# Reading mutations in a minibinder against a C39 family peptidase

The binder covers a tryptophan-rich surface on a C39 family peptidase from Lactobacillus delbrueckii, formed mostly by loops and a neighboring helix. All structures and binding effects described here are computed, not measured.

Target sequence: MRLNAAPIGQRPLVTGSEIVAARMMINYAGKKVNKCQAAAATPRSSNPNLGFIGNPYSWSGTWIAPSGMARLVQKYLGRYKIMTGASLSALKKQVFSGHPVVTWVSWVDNFPNHALLLTGYNKSRIYYNDPWTGKKSSMTSSTFWNHYAHLTWLGGNHRALSY

Starting 67-residue binder: SKILKNMDEIIELLQENGINPNKVVRIIEEDGKPYIIYSDDGRIEVRDNPEFRKELKEILKKIKKSQ

The predicted pose of the binder on its target:
């Protein structure tokens, strides 16, 4: 089971993986938005539940939580689905319904906090688009779950956003 | 699980070396040396302790290999 979402690299948004993962999801849903537009339309705040902390074009950028990122999704799709707390089964069900899922993960690509667009699964693997590499990739379901469920200061902790 | 242990190990290693894990955006490797990028101002630091560099490199490799 795999959704055909086009992978897109996050550069020049060196810390903007959530923004670009959300952009890929919005594009898959049929709305045109590029990286520049997505970054400009993403709220900025010292509170990650309200907006992106810092500058996503700079290493001074930190992160944005699902509720903050949901504002971009609302702007382009007119709806969103915060899935924080979702089990692996719930994430798979969302993908099966035809909706990719932005997932927060810890220690992928050497980021303590990173975002991947979940696009598919099989019996043993999770398929995703990685904004850092700009490519489609996969890992075992148990490895993905551990990166997604693991509580770092920012990353993982069952954080997810779809529509 | 092995990946959870590796992630806990990197956090503990950072803390043991006076690095607040809550300030780390990314760790990059250049010339065999780890460069730590901090969220405060994007400050980049190389930690010149040979034992720290070796341990960090090994844990990051374990994390990548398990993916």
């Amino acid at each position: 089971m795999r959704l055909n979402a086009a992978p897109i690299g996050q550069r020049p948004l060196v810390t903007g993986s959530e923004i670009v993962a959300a952009r890929m999801m919005i594009n898959y849903a049929g709305k045109k938005v590029n990286k520049c537009q997505a970054a400009a339309a993403t709220p900025r705040s010292s509170n990650p539940n309200l907006g992106f902390i810092g500058n996503p074009y700079s290493w001074s950028g930190t992160w944005i939580a699902p509720s903050g990122m949901a504002r971009l999704v609302q702007k382009y799709l007119g709806r969103y689905k915060i899935m924080t707390g979702a089990s692996l089964s719930a994430l798979k069900k969302q993908v099966f319904s035809g909706h990719p899922v932005v997932t927060w993960v810890s220690w992928v690509d050497n980021f303590p906090n990173h975002a991947l667009l979940l696009t598919g699964y099989n019996k043993s693997r999770i398929y995703y688009n990685d904004p850092w590499t700009g490519k489609k990739s996969s890992m075992t379901s148990s490895t993905f779950w551990n990166h997604y469920a693991h509580l770092t200061w920012l990353g993982g902790n069952h954080r997810a956003l779809s529509y | 699980s092995k990946i959870l242990k590796n992630m806990d190990e990197i956090i503990e290693l950072l803390q043991e070396n006076g690095i607040n894990p809550n300030k780390v955006v990314r760790i990059i490797e250049e010339d065999g040396k780890p460069y730590i990028i901090y969220s405060d101002d994007g400050r980049i630091e190389v930690r010149d302790n040979p034992e720290f560099r070796k341990e960090l490199k090994e844990i990051l490799k374990k994390i990548k290999k398990s993916q």

Every mutation is in the binder. Each mutant is made from, and compared with, the baseline, meaning the best design so far.

## Leucine 4 to tyrosine, valine 24 to lysine, isoleucine 63 to valine

Problem: Would this mutant be predicted to bind better or worse than the baseline?

Solution: Far worse, with no reliable binding pose. In the baseline, Leu4 rests against target Asn146 and His150, Val24 meets target Pro112, and Ile63 only grazes the target. A bulky ring or a new charge may disrupt the packing, but the effects cannot be separated.

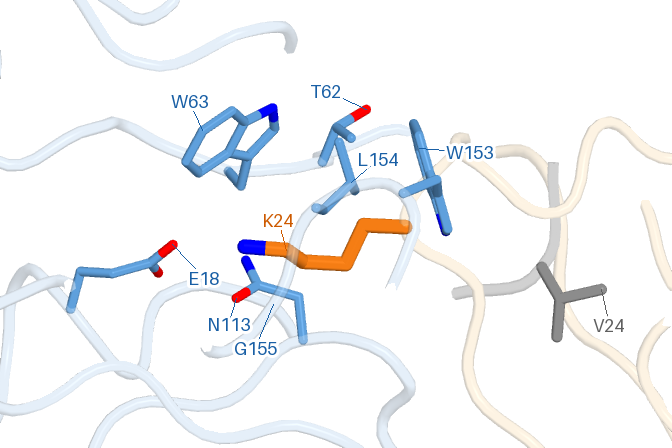
Valine 24 to lysine, overlaid on the baseline pose near target Thr62, Trp63 and Trp153, with the old side chain gray, the new one orange and target residues blue. The close-ups each come from a single predicted structure, whose polar contacts are dashed; the discussion ignores those that don't recur across predictions.

## Aspartate 8 to glutamate, isoleucine 10 to tyrosine, isoleucine 27 to valine

Problem: These mutations would impair recognition of the target. True?

Solution: True; the model predicts severe impairment and cannot place the binder with confidence. Both isoleucines normally lean on target Trp107, while Asp8 has no steady contact. Enlarging one isoleucine and shortening the other may spoil the fit around that ring.

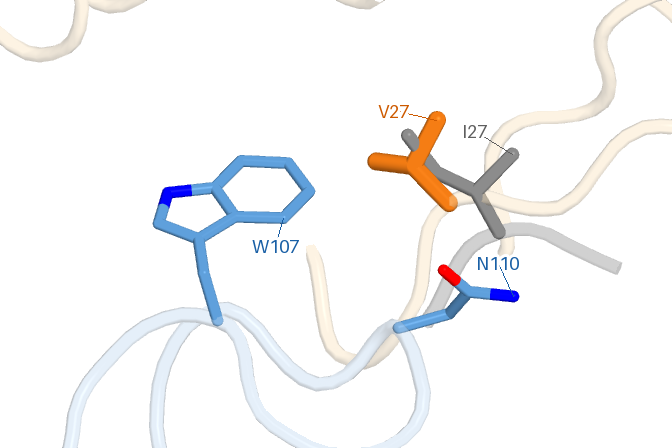
Isoleucine 27 to valine, with target Trp107 and Asn110.

## Leucine 60 to alanine

Problem: Is this mutant predicted to bind more strongly?

Solution: No, it appears to bind far more weakly, and its position is uncertain. Leu60, in the binder's second helix, lies against target Asn110. Alanine is probably too short to fill that space.

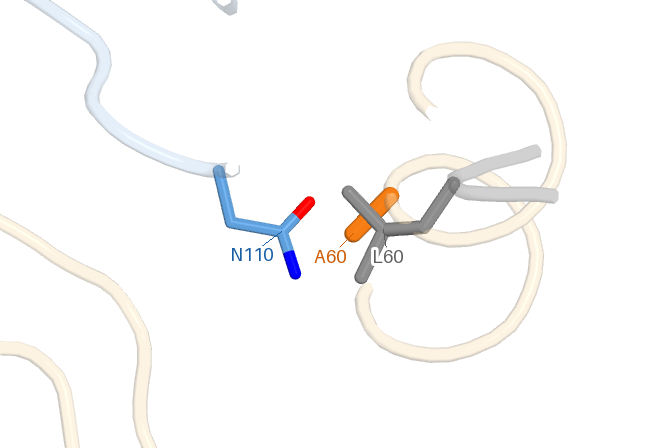
Leucine 60 to alanine, with target Asn110.

## Isoleucine 63 to leucine

Problem: Should predicted binding get better or worse?

Solution: Neither; it is about the same, so the baseline stays. Ile63 only brushes target Trp107 and His147, whereas leucine settles against Trp107. Binder Ile3 also reaches target Thr143, but the binder's tail loses contacts with target Thr143 and Met139, perhaps cancelling the gains.

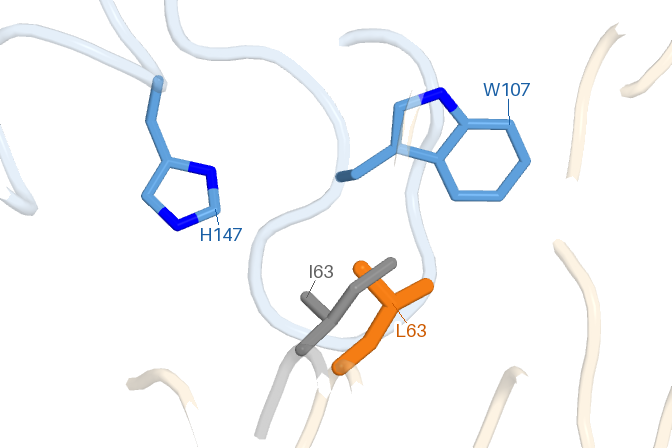
Isoleucine 63 to leucine, with target Trp107 and His147.

## Valine 24 to isoleucine, arginine 26 to methionine, tyrosine 38 to tryptophan

Problem: This combination would impair recognition. True?

Solution: True; predicted recognition falls sharply, leaving no dependable pose. Arg26, in the binder's first strand, lies against target Trp59, Phe111 and Trp132 and hydrogen-bonds to the target's Asp109 backbone. Methionine cannot donate that bond, a plausible cause, although the larger residues at 24 and 38 may contribute.

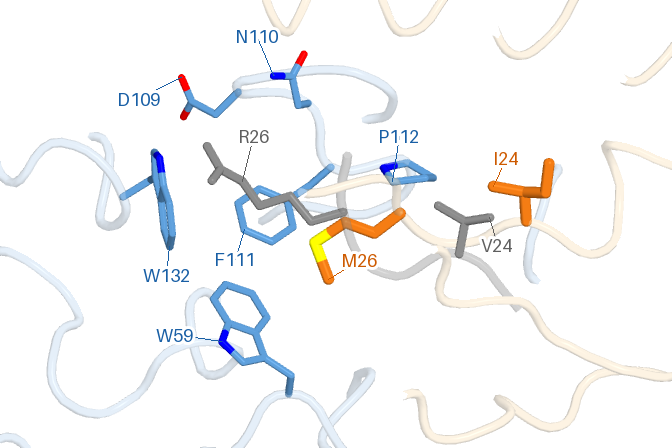
Arginine 26 to methionine and valine 24 to isoleucine, with target Trp59, Asp109, Phe111, Pro112 and Trp132.

## Isoleucine 3 to lysine, aspartate 8 to glutamate, isoleucine 10 to leucine

Problem: Is stronger binding predicted for this mutant?

Solution: No, it appears far weaker, with no convincing pose. Ile3 normally meets Asn146 and His147 on the target helix. A charge there, or altered branching beside target Trp107 at position 10, could be responsible.

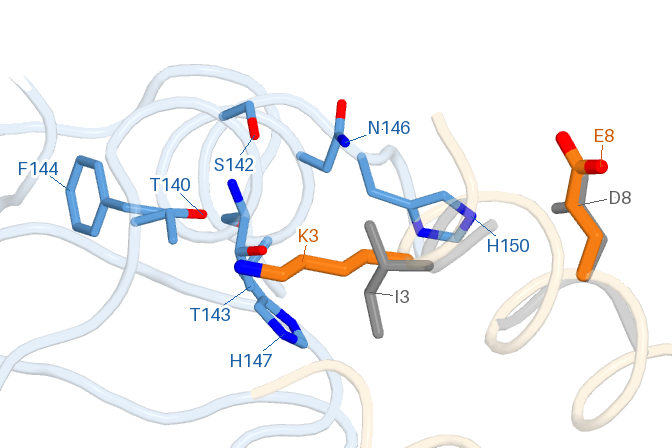
Isoleucine 3 to lysine and aspartate 8 to glutamate, overlaid on the baseline pose near target Thr143, Asn146, His147 and His150.

## Leucine 60 to glutamate

Problem: Would this mutant be expected to bind better or worse?

Solution: Far worse, and the model finds no trustworthy arrangement. Glutamate has the length that alanine lacks, but partly burying its charge where leucine meets target Asn110 is probably costly.

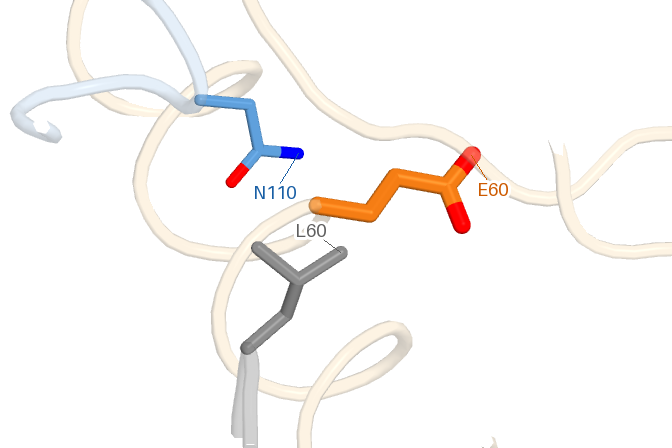
Leucine 60 to glutamate, overlaid on the baseline pose beside target Asn110.

## Arginine 26 to lysine

Problem: This mutation would impair recognition. True?

Solution: Not true; predicted recognition improves, and this mutant becomes the baseline. Lysine keeps arginine's contacts with target Trp59, Phe111 and Trp132 and its hydrogen bond to the Asp109 backbone. A positive charge suits aromatic surroundings, but both residues offer one, so the contacts do not explain the gain.

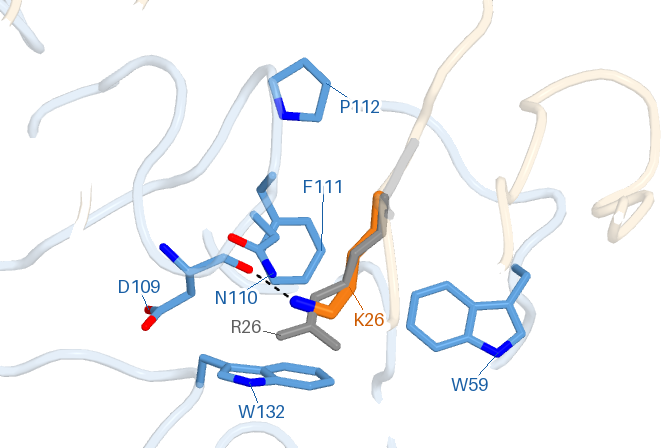
Arginine 26 to lysine, with target Trp59, Asp109, Phe111 and Trp132.

## Aspartate 40 to leucine

Problem: Is this mutant predicted to bind more strongly?

Solution: No, it appears comparable and is not kept. Asp40 sits in a binder loop with no lasting target contact, and leucine only skims target Ser60, probably burying too little surface to matter.

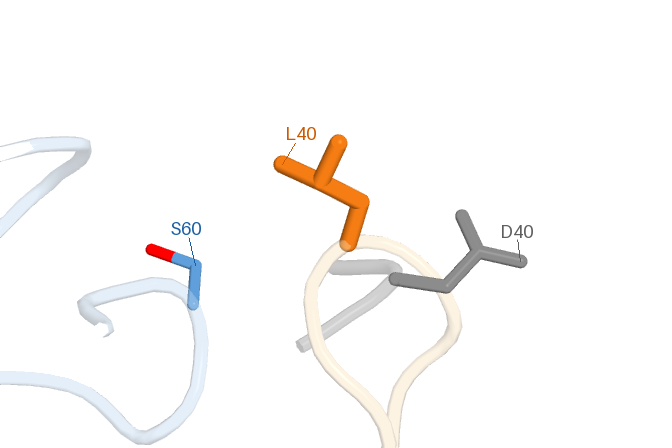
Aspartate 40 to leucine, with target Ser60.

## Isoleucine 10 to methionine, leucine 14 to tryptophan, isoleucine 27 to leucine

Problem: Should this mutant bind better or worse in the model?

Solution: Far worse. All three positions still touch target Trp107, and Trp14 also reaches target Pro112. Position 27 keeps its backbone pairing with target Asn110 but loses its bond to that residue's side chain. Binder Leu60 leaves Asn110, and Ser1 and Ser66 lose hydrogen bonds to the target helix. Repacking around Trp107 may shift the whole binder.

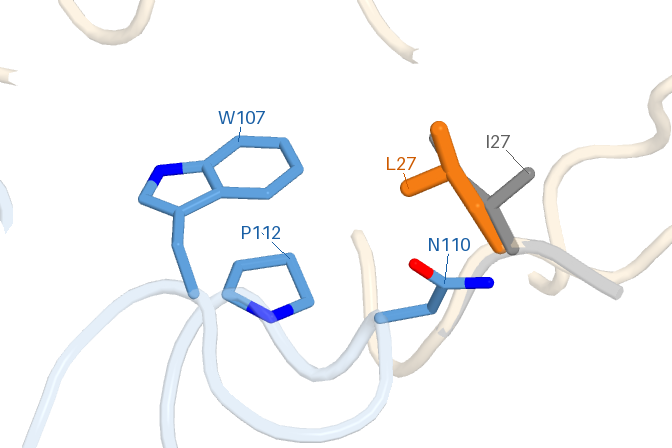
Isoleucine 27 to leucine, with target Trp107, Asn110 and Pro112.

## Leucine 4 to methionine, glycine 42 to alanine, glutamine 67 to leucine

Problem: These mutations would impair recognition. True?

Solution: True, predicted recognition is impaired. Met4 adds contact with target Ala149, and Leu67 packs against target Val108, Met139 and His147. However, Gln67's hydrogen bond to His147 is gone, as is Gly42's light touch on target Trp59 and Ser60. The extra nonpolar contact apparently fails to compensate.

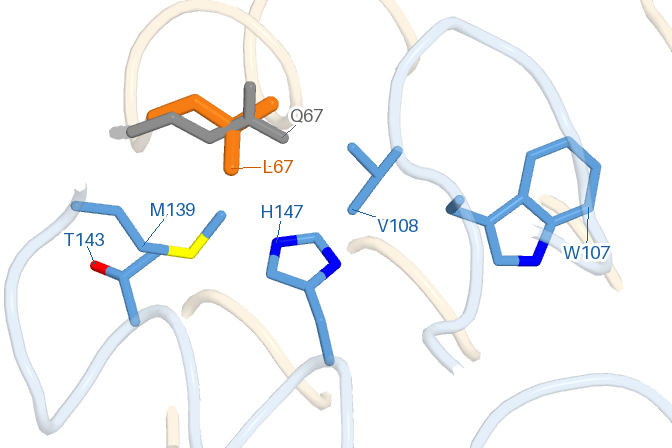
Glutamine 67 to leucine, with target Val108, Met139 and His147.

## Valine 25 to leucine, isoleucine 27 to threonine, aspartate 41 to asparagine

Problem: Does the model predict stronger binding?

Solution: No, binding appears far weaker, and the pose is unresolved. Val25 normally touches target Trp59, and Asp41 has no steady partner. Placing a smaller, polar threonine against target Trp107 is a likely liability, though it is not tested alone.

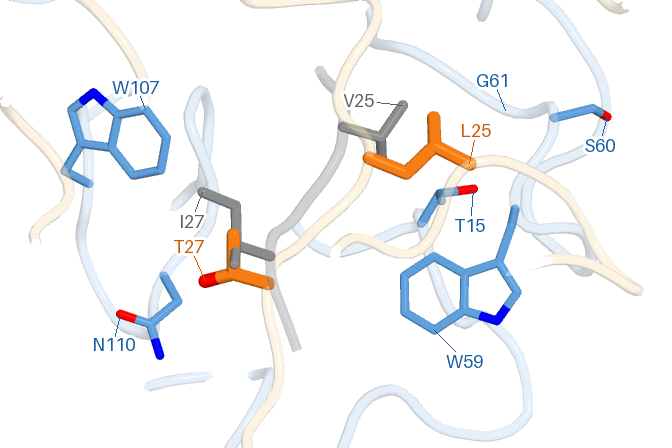
Valine 25 to leucine and isoleucine 27 to threonine, with target Trp59, Trp107 and Asn110.

## Valine 24 to glycine

Problem: Would predicted binding be better or worse?

Solution: Far worse, with no reliable placement. Glycine removes the side chain that meets target Pro112 and may also loosen the loop leading into the binder's first strand.

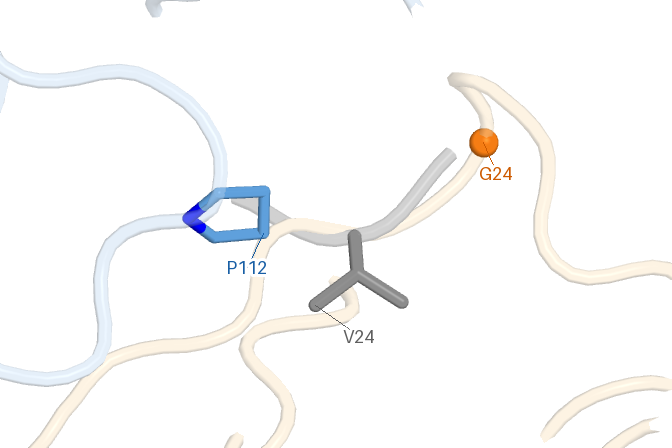
Valine 24 to glycine, overlaid on the baseline pose beside target Pro112.

## Lysine 26 to leucine

Problem: This mutation would impair recognition. True?

Solution: True, and the predicted loss is large. Leucine still touches target Trp59, Phe111 and Trp132, and adds Asn110, but it has no charge and loses the hydrogen bond to the Asp109 backbone. This isolated change suggests that the aromatic site needs a positive, hydrogen-bonding tip as well as packing.

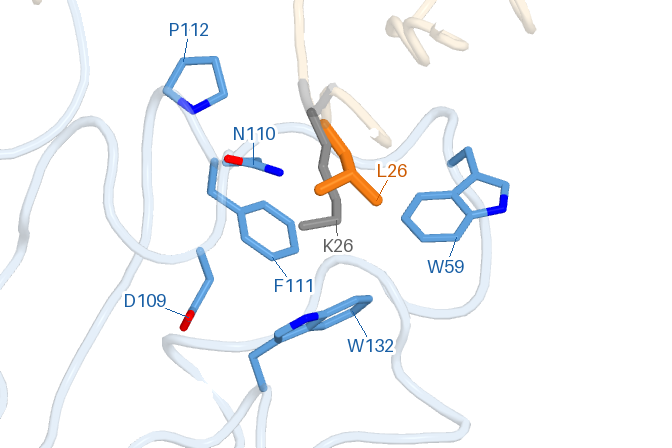
Lysine 26 to leucine, with target Trp59, Asp109, Asn110, Phe111 and Trp132.

## Valine 24 to isoleucine, glycine 42 to proline, isoleucine 63 to valine

Problem: Is this mutant expected to bind more strongly?

Solution: No, it appears weaker. Ile24 keeps the contact with target Pro112 and Val63 stays marginal, while Pro42 loses glycine's slight contact. Binder Ile27 loses its bond to the target's Asn110 side chain, and the tail loses contacts with target Thr143 and Met139. A rigid proline may distort the binder's third strand, but no single mutation can be blamed.

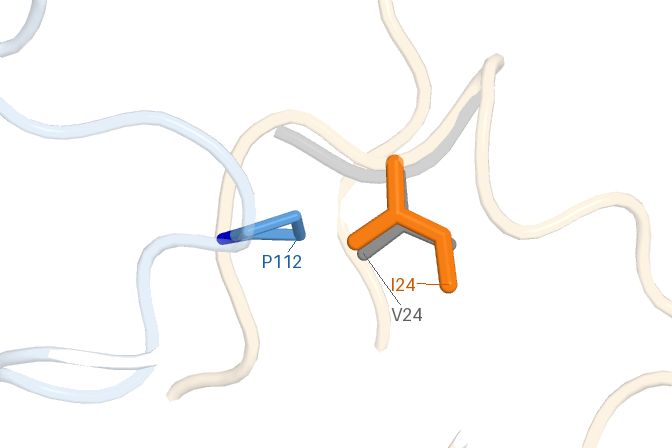
Valine 24 to isoleucine, with target Pro112.

## Methionine 7 to histidine, isoleucine 10 to tryptophan, lysine 26 to histidine

Problem: Would this mutant be predicted to bind better or worse?

Solution: Far worse, without a credible pose. Rigid rings may crowd target Trp107, which Met7 and Ile10 normally cover. Histidine at 26 is also shorter than lysine and mostly uncharged, so it may miss the target's Asp109 backbone.

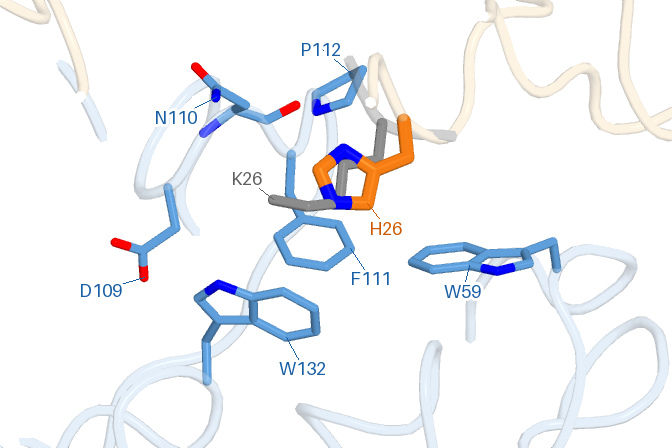
Lysine 26 to histidine, with target Trp59, Asp109, Phe111 and Trp132.

## Leucine 60 to tyrosine

Problem: This mutation would impair recognition. True?

Solution: True; predicted recognition is much poorer. Tyrosine still packs against target Asn110 and even hydrogen-bonds to it, but the bond from the binder's Ile27 backbone to that side chain disappears. Together with alanine and glutamate, this suggests that position 60 needs a medium-sized nonpolar residue.

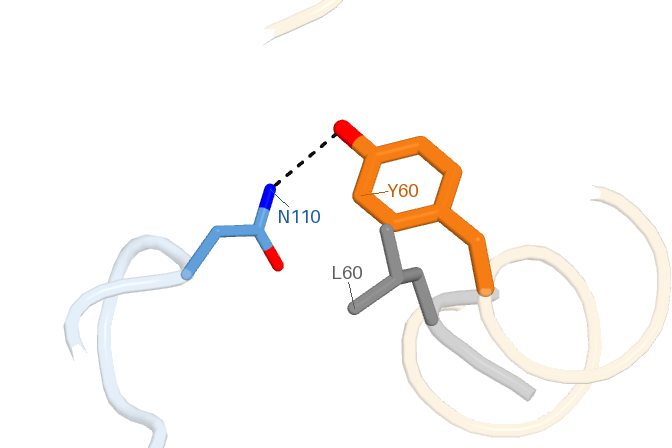
Leucine 60 to tyrosine, with target Asn110.

## Isoleucine 3 to threonine, asparagine 22 to glycine, valine 25 to glutamine

Problem: Is this mutant predicted to bind more strongly?

Solution: Yes, it appears stronger and becomes the baseline. Thr3 keeps the contacts with target Asn146 and His147, while position 22 now only grazes target Trp153. Gln25 retains valine's contact with target Trp59, reaches Thr15, and hydrogen-bonds to the target backbone at Trp59 and Gly61. Those bonds are a plausible source of the gain, but the three mutations are not separated.

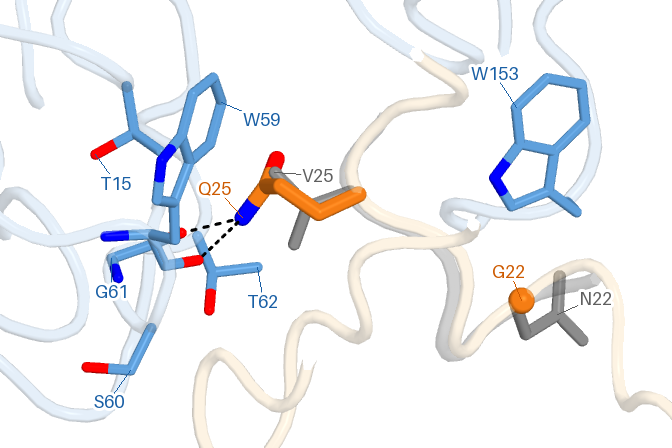
Valine 25 to glutamine and asparagine 22 to glycine, with target Thr15, Trp59, Gly61 and Trp153.

## The resulting design

The best design combines arginine 26 to lysine with isoleucine 3 to threonine, asparagine 22 to glycine and valine 25 to glutamine. It is predicted to bind far better than the starting design, with a confidently modelled interface.

Final sequence: SKTLKNMDEIIELLQENGINPGKVQKIIEEDGKPYIIYSDDGRIEVRDNPEFRKELKEILKKIKKSQ

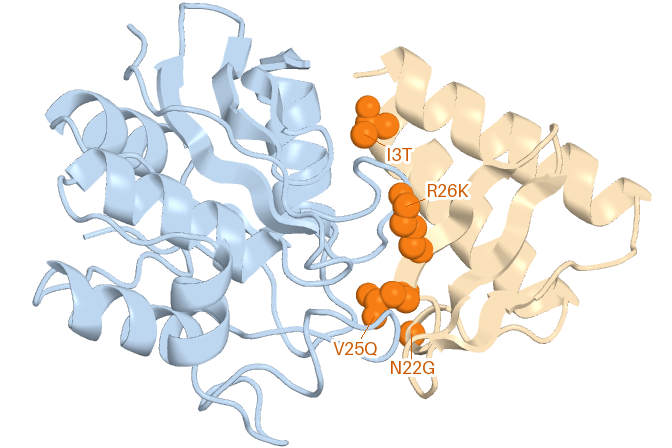
The whole final complex, with the target pale blue, the binder pale orange and side chains that differ from the start as orange spheres.

## What this target wants from a binder

The predictions favor an interface built around the binder's first strand. Position 26 suits a long, positive side chain, preferably lysine, that lies among target Trp59, Phe111 and Trp132 and bonds to the Asp109 backbone. Ile27 pairs its backbone with target Asn110, while leucine at 60 packs against the same residue. Position 24 suits a branched nonpolar side chain against target Pro112. Glutamine at 25 reaches the target's loop backbone, though its support comes from a combined mutant.

Binder Met7, Ile10, Leu14 and Ile27 provide nonpolar cover for target Trp107, and every combination that alters them is predicted to bind far worse. Thr3 and Leu4 rest on the target helix, with hydrogen bonds to it from Ser1, Asp8, Ser66 and Gln67.

The predictions argue against a purely nonpolar residue at 26, glycine at 24, and a small, charged or aromatic residue at 60. They also warn against adding a contact at the expense of the existing hydrogen bonds to target Asp109 and Asn110.